The starting design is a nanobody modelled against an ABM domain-containing protein from Alphaproteobacteria. Nothing here comes from a binding experiment: every structure and outcome is predicted.

Target sequence: MILIEGTVRIPPANLEKARGVMEQMIRASRAEAGCIDYAYSVDVLDPGLIRVNERWESREALAAHFKTAHMATWRSFFPELGITDRSLRLYEADPEPI

Starting nanobody: QVQLVESGGGLVQSGDSLRLSCTASGRAIRYLDIGWYRQAPGKRRELVADITSGGRIKYADSVKGRFTISRDNTKDTVYLQMNSLKPEDTAVYYCNALDLDRQDAYWGKGTQVTVSS

In silico complex, binder last:
């Protein structure tokens, strides 16, 4: 299993106009083959900090994700929305049930 | 544009060795996670081995102890040394690159490996 986690920054004033584009990106990504989970969250103490969490079955699934039309569309909004400072990391792990 | 070119495939006998090469252009390979995949006729493509930009290596169980992946960042090349080849290793072998920083991915066109019994 592949875990992607990290953050991006957005001016808080742009969160409302970003909502629809983020929802579209999340819904399309969750529908991809090999996507286990895909989420964006706003940090309660830092409203300009969006926390990114993704889970993929394989590196091959993640590679396909990078080539999707919805990825290209999402990235095209970054200048207008002021999205900057993308800082993501990849972990390979097999979770154990609790 | 980033391109990956595989080489080193061929026809060999059971028990022989081959070394595959994957050479990148348009992006220094030190930034890439590289994987070798294979696809036999009528089967799904499967991971054989991968090596991350940080040097972490993983093998499929079916090739552990027989295959060795390595990278040479000065030549922008990843190698797959395949020893003790078996007929079941017969497949087209593909190189894949994952560029996490750019959120992009690339595939080579593949190289045929055929192992006669």
């Amino acid at each position: 299993m592949i875990l992607i986690e990290g953050t991006v920054r957005i001016p808080p004033a742009n969160l409302e106009k970003a909502r629809g584009v983020m929802e579209q990106m999340i819904r399309a990504s969750r529908a991809e083959a090999g996507c286990i989970d895909y989420a964006y969250s706003v940090d309660v103490l830092d409203p300009g900090l969006i926390r990114v969490n993704e889970r993929w079955e394989s590196r091959e699934a993640l590679a396909a994700h990078f080539k999707t039309a919805h990825m290209a569309t999402w990235r095209s909004f970054f200048p207008e929305l002021g999205i900057t400072d993308r800082s993501l990391r990849l972990y390979e792990a097999d979770p154990e049930p609790i | 544009q980033v391109q990956l070119v595989e080489s080193g495939g061929g026809l060999v006998q059971s028990g022989d060795s081959l070394r595959l090469s994957c050479t990148a252009s348009g992006r220094a390979i030190r930034y890439l996670d590289i994987g070798w995949y294979r696809q036999a006729p009528g089967k799904r493509r499967e991971l054989v081995a991968d090596i991350t930009s940080g040097g972490r290596i993983k093998y499929a169980d079916s090739v552990k102890g027989r295959f060795t992946i390595s990278r040479d960042n000065t030549k922008d090349t990843v190698y797959l040394q395949m020893n003790s080849l078996k007929p079941e290793d017969t497949a087209v072998y593909y190189c894949n690159a994952l560029d996490l920083d750019r959120q992009d991915a690339y595939w080579g066109k593949g190289t045929q490996v055929t192992v006669s019994s």

Numbering runs sequentially along each chain and follows no antibody scheme. Residues belong to the binder unless marked as the target's.

CDR3 supplies most of the interface. Leu98 rests against target Arg59, Leu62, Ala63 and Phe66, while Leu100 and Gln103 also meet that phenylalanine and Asp104 pairs with target Lys67. Elsewhere, Asp33, Arg45 and Lys58 form salt bridges with target Arg59, Glu60 and Glu92, respectively. Each candidate is made from, and compared with, the best design so far, called the parent.

Is the K58Y candidate, which replaces the CDR2 lysine paired with target Glu92, predicted to be a weaker or stronger partner? Much weaker, it appears, and it has no reliable binding pose. Tyrosine carries no positive charge, so losing the salt bridge is the likely cause.

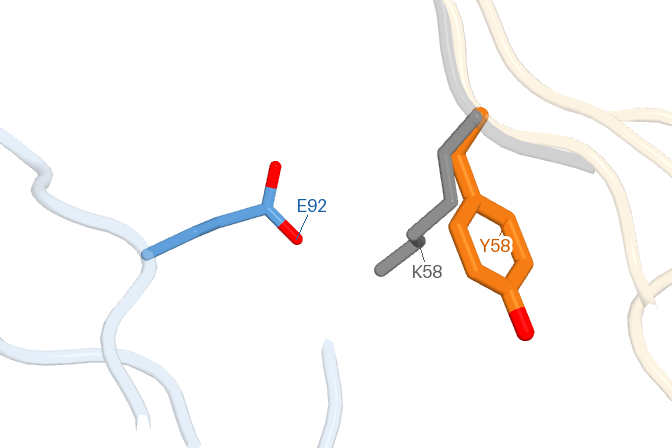
K58Y is overlaid on the parent's pose beside target Glu92, with the old side chain gray, the new one orange and the target residue blue. Here and below, any dashes link polar atoms that lie close in one sampled model; the text follows the consensus of the predictions, so the two can differ.

True or false: Q103D, at the CDR3 glutamine lying against target Phe66 and Arg86, would be expected to favor binding? False; it is predicted to disfavor binding heavily. The nanobody cannot be placed with confidence. Aspartate is shorter than glutamine and may bring its charge near the aromatic ring without reaching a positive partner.

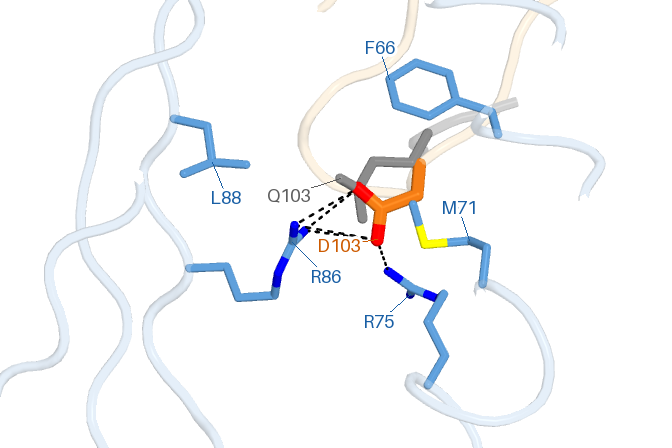
Q103D is shown among target Phe66, Met71, Arg75, Arg86 and Leu88.

What does R56H, at a CDR2 arginine that only grazes target Glu92, do to predicted affinity? It lowers it sharply, leaving the pose uncertain. So slight a contact hardly explains the result, though a mostly neutral histidine would forfeit any longer-range attraction to the glutamate.

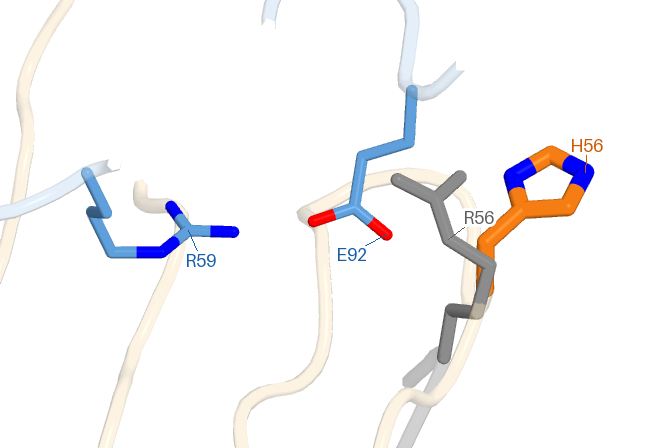
R56H is shown with target Arg59 and Glu92.

Does the modelled grip tighten with D33S and D104E, which alter the aspartates paired with target Arg59 and Lys67, respectively? Seemingly not; it loosens greatly, and no dependable pose emerges. Serine removes one charge and glutamate extends the other by a carbon, so either salt bridge could be affected.

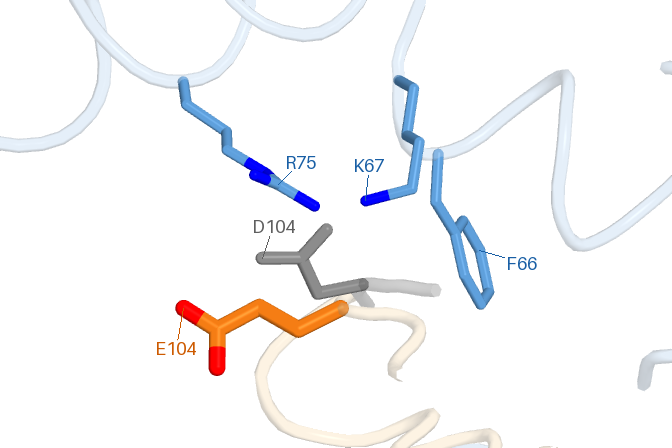
D104E appears beside target Phe66, Lys67 and Arg75.

Is K58W, another replacement for the lysine that bridges to target Glu92, computed to make a weaker or stronger partner? Far weaker, it appears, with no settled placement. Two different aromatic side chains now fare alike, suggesting that a ring's extra surface cannot stand in for the charge.

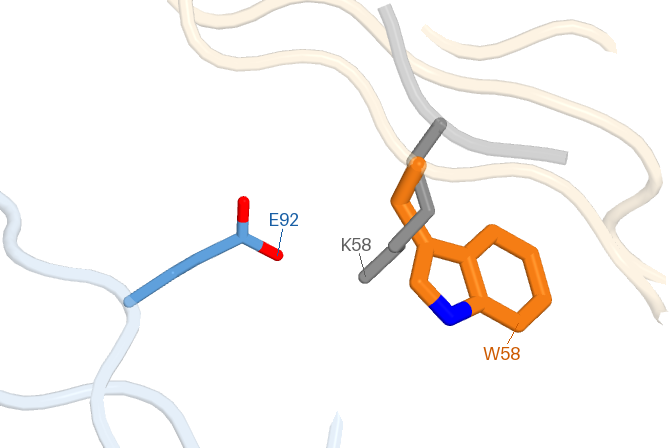
K58W is drawn next to target Glu92.

True or false: predicted binding would benefit from T52Y, at a CDR2 threonine brushing target Arg59, together with L98Y, at the leucine nestled among target Arg59, Leu62, Ala63 and Phe66? False; it would suffer badly, and the new contacts cannot be trusted. Tyrosine may be too bulky for the leucine's niche, although either substitution could be responsible.

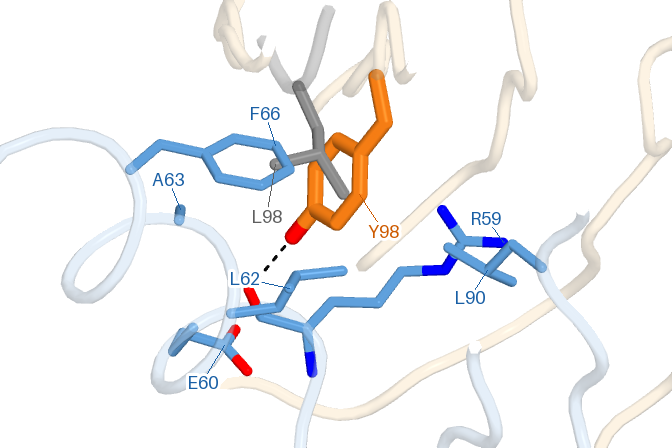
L98Y is shown with target residues including Arg59, Leu62, Ala63 and Phe66.

What do Q103V and A105D do to computed affinity, given that the glutamine touches target Phe66 and Arg86 and the alanine touches target Ala63? They lower it greatly, and the nanobody shifts. Val103 meets target Ile4, Phe66, Leu88 and Arg89 and makes a backbone hydrogen bond to target Arg86, while Asp104 and Asp105 both pair with target Arg75. However, Tyr37 leaves target Glu60, Lys58 leaves target Glu92 and Leu98 leaves target Arg59. The new contacts apparently do not repay those losses.

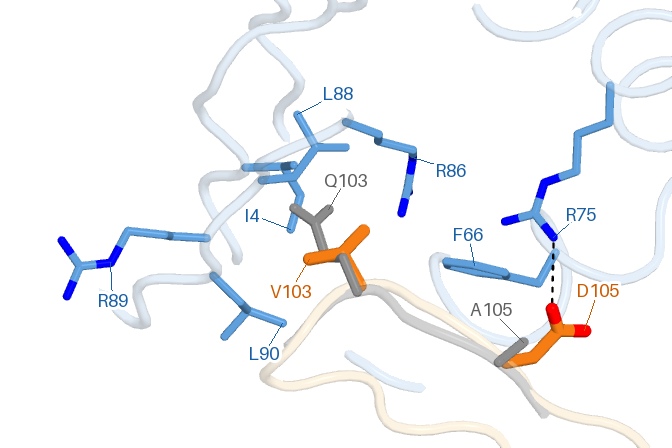
Q103V and A105D are shown near target Phe66, Arg75 and Arg86, with the parent overlaid on the new pose.

Is a tighter hold predicted with D99H and D101E, where the first aspartate skims target Phe66 and the second makes a backbone hydrogen bond to target Arg86? Seemingly not; the hold is far looser and the pose unresolved. The contacts offer little explanation, though these aspartates might help shape CDR3.

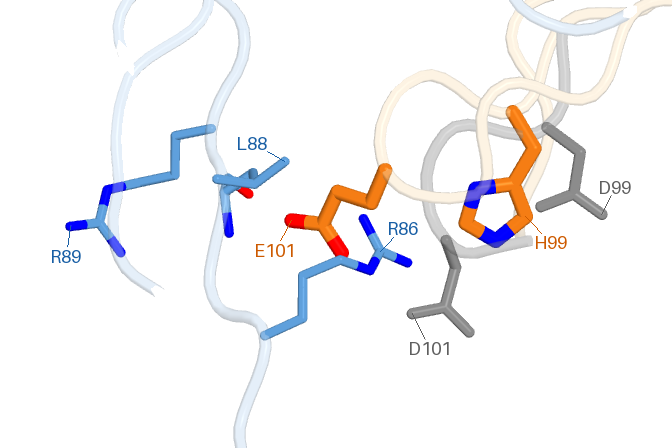
D99H and D101E are overlaid on the parent's pose near target Arg86, Leu88 and Arg89.

Is Q103E, which changes the glutamine against target Phe66 and Arg86, expected to give a weaker or stronger partner? Stronger, it appears, and this candidate becomes the parent. Glu103 keeps both contacts, adds target Met71, and forms salt bridges with target Arg75 and Arg86, plus a backbone hydrogen bond to the former. Aspartate offers the same charge but does poorly, so glutamate's extra carbon probably supplies the reach needed to pack by the ring and meet the arginines.

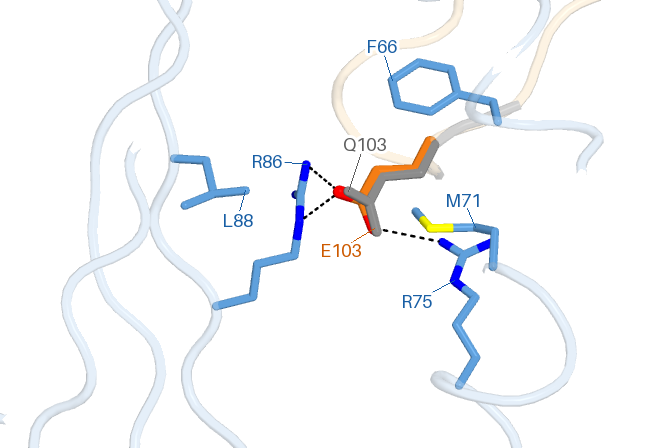
Q103E is shown among target Phe66, Met71, Arg75, Arg86 and Leu88.

True or false: modelled binding would improve with L98R and L100D, which replace two leucines that share target Phe66 and touch target Leu62 and Leu90, respectively? False; it would weaken severely, with no credible pose. Burying charges against this nonpolar surface probably costs too much, and the new arginine might also repel target Arg59.

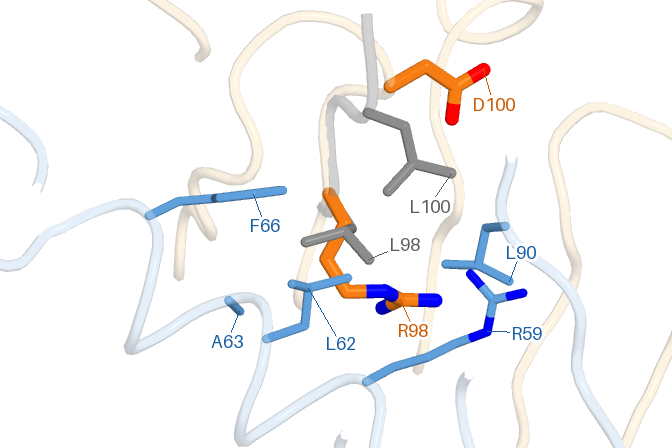
L98R and L100D are overlaid on the parent's pose by target Arg59, Leu62, Phe66 and Leu90.

What does L100F do to predicted affinity, where the leucine contacts target Phe66 and Leu90 and has a backbone hydrogen bond to target Arg86? Nothing meaningful; affinity holds steady and the parent stays. Phenylalanine additionally reaches target Ile4, Leu88 and Arg89, but the hydrogen bond disappears, perhaps offsetting the wider packing.

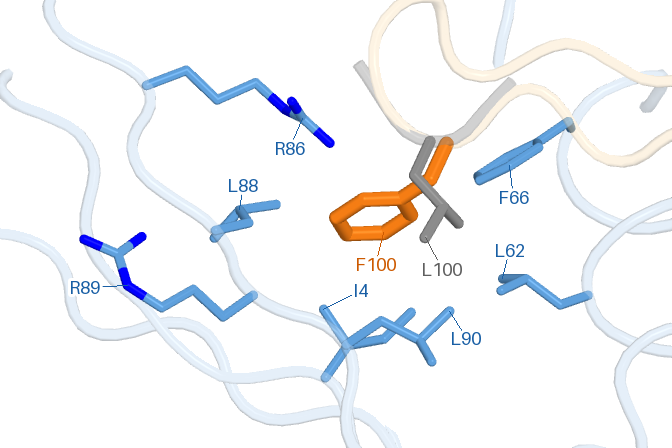
L100F is drawn with target residues including Ile4, Phe66, Leu88, Arg89 and Leu90.

Does D50E, at a CDR2 aspartate scarcely in reach of target Arg59, tighten the computed grip? Seemingly not; the grip stays similar, and the substitution is not kept. Glu50 forms a salt bridge with that arginine, and binder Arg56 no longer crowds it with a like charge. Yet Glu50 also approaches target Glu92, so one repulsion may simply replace another.

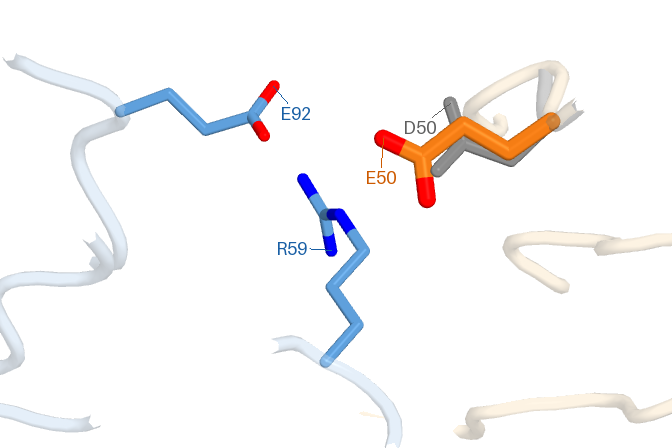
D50E appears with target Arg59 and Glu92.

Is a weaker or stronger partner predicted from T52K and D104I, which replace the threonine at the fringe of target Arg59 and the aspartate paired with target Lys67? Much weaker, it appears, and its position is uncertain. Lysine may repel the arginine, and isoleucine cannot form a salt bridge, but their effects cannot be separated.

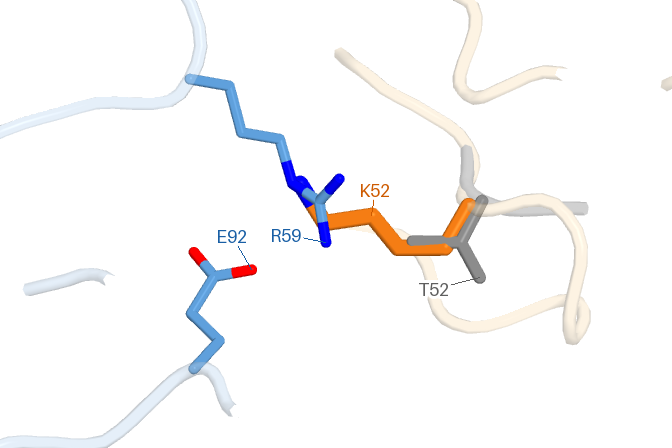
T52K is overlaid on the parent's pose near target Arg59 and Glu92.

True or false: predicted binding would gain from D33P and L100T, at the aspartate paired with target Arg59 and the leucine against target Phe66 and Leu90? False; it would fall steeply, leaving no reliable pose. The candidate gives up both a charge and nonpolar surface, and either loss could matter.

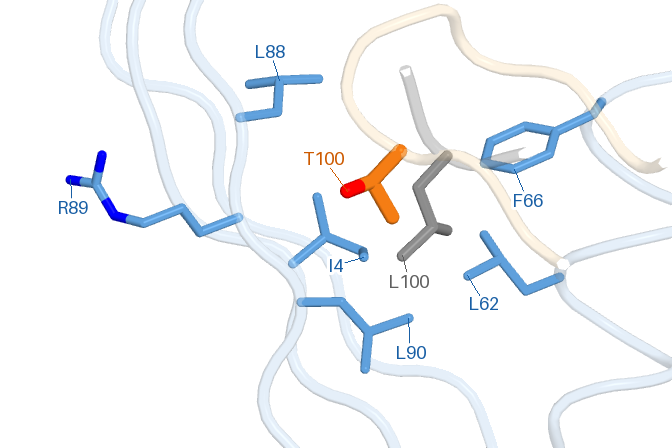
L100T is shown with target residues including Ile4, Phe66 and Leu90.

What do N96M and L100F do to expected affinity, where the asparagine only grazes target Ala63 and the leucine lies against target Phe66 and Leu90? They raise it, and both join Glu103 in the new parent. Met96 rests on target Arg59 and Ala63, Phe100 spreads across target Ile4, Phe66, Leu88, Arg89 and Leu90, and Asp33 gains packing against target Arg59. Since L100F alone makes little difference, methionine seems to drive the gain, by itself or in cooperation with the ring.

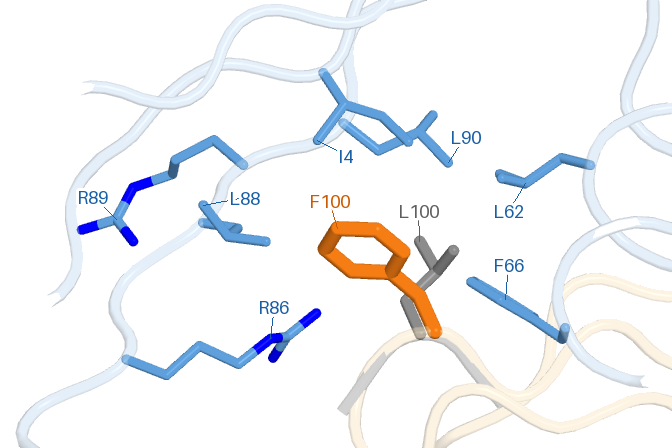
L100F, here accompanied by N96M, is shown near target Ile4, Phe66, Leu88, Arg89 and Leu90.

Does the modelled hold tighten with R56K and F100N, which replace an arginine now paired with target Glu92 and the ring lying by target Ile4, Phe66 and Leu90? Seemingly not; it loosens drastically, and no clear pose remains. Small, polar asparagine is probably a poor match for that patch, although lysine's shorter reach may contribute.

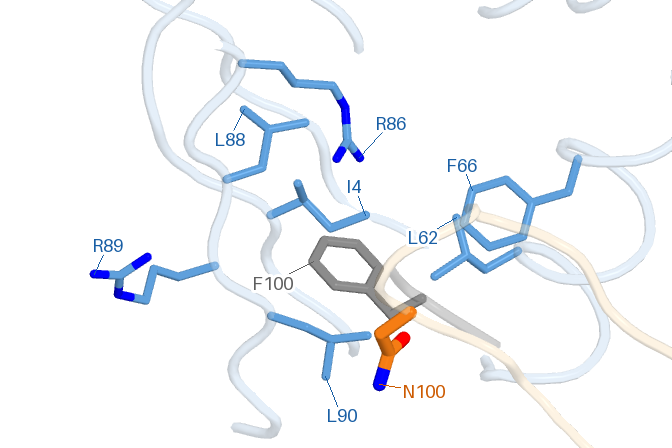
F100N is overlaid on the parent's pose near target Ile4, Phe66, Leu88 and Leu90.

Is the candidate with T52I and F100K, changing the threonine that brushes target Arg59 and the same broadly packed ring, a weaker or stronger predicted partner? Weaker, it appears. Ile52 still hardly meets the arginine, while Lys100 retains only target Leu90 from the ring's contacts. Lost packing is the likelier cause, though neither substitution is tested alone.

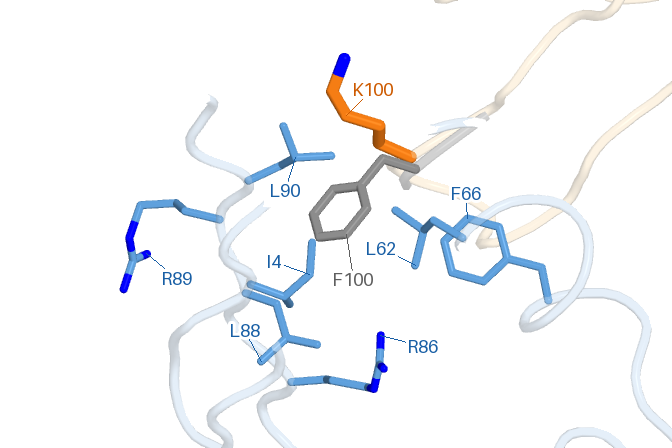
F100K is drawn with target residues including Ile4, Phe66, Arg89 and Leu90.

True or false: D33P alone, at the CDR1 aspartate that both lies against and pairs with target Arg59, would be expected to favor binding? False; it is predicted to disfavor it. Proline still touches the arginine but cannot form the salt bridge, and Leu98 loses target Leu62. A new backbone hydrogen bond from Ala105 to target Lys67 apparently does not compensate.

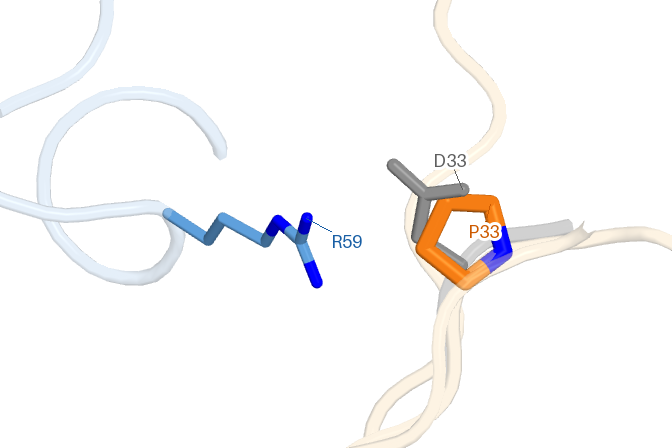
D33P is shown beside target Arg59.

Which design comes out best? The one carrying N96M, L100F and Q103E, which has a confidently modelled interface and is predicted to bind far better than the start.

Its sequence: QVQLVESGGGLVQSGDSLRLSCTASGRAIRYLDIGWYRQAPGKRRELVADITSGGRIKYADSVKGRFTISRDNTKDTVYLQMNSLKPEDTAVYYCMALDFDREDAYWGKGTQVTVSS

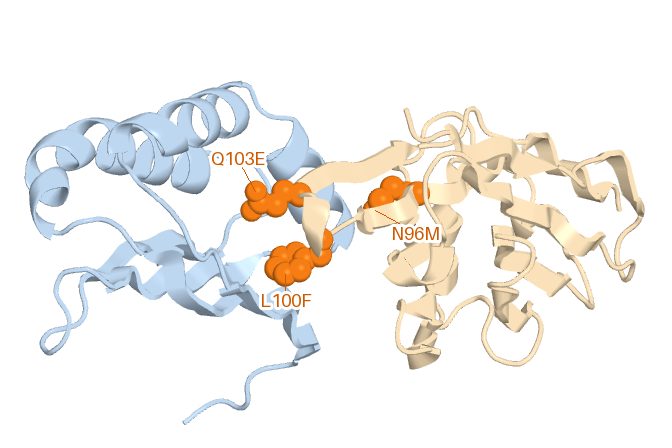
The final complex shows the target in pale blue and the binder in pale orange, with Met96, Phe100 and Glu103 as orange spheres.

What, then, does this target want from a binder? The predictions favor a nonpolar CDR3 core: leucine at 98 against target Leu62, Ala63 and Phe66, methionine at 96 along target Arg59 and Ala63, and a sizeable hydrophobic residue at 100 over target Phe66 and Leu90. The best combination seen pairs Met96 with Phe100. At 103 they favor glutamate, an acid long enough to reach target Arg75 and Arg86.

Around that core, the favored design keeps complementary charges: Asp33 for target Arg59, and Arg56 and Lys58 for target Glu92. It also retains Asp104 for target Lys67, a position changed only alongside others, and the unvaried framework residues Tyr37, Arg45 and Trp107 around target Glu60.

The predictions argue against aromatics at 58, histidine at 56, proline at 33 and aspartate at 103. Less directly, paired substitutions warn against tyrosine or arginine at 98, polar or charged residues at 100, and new contacts gained by pulling the nanobody away from its existing ones.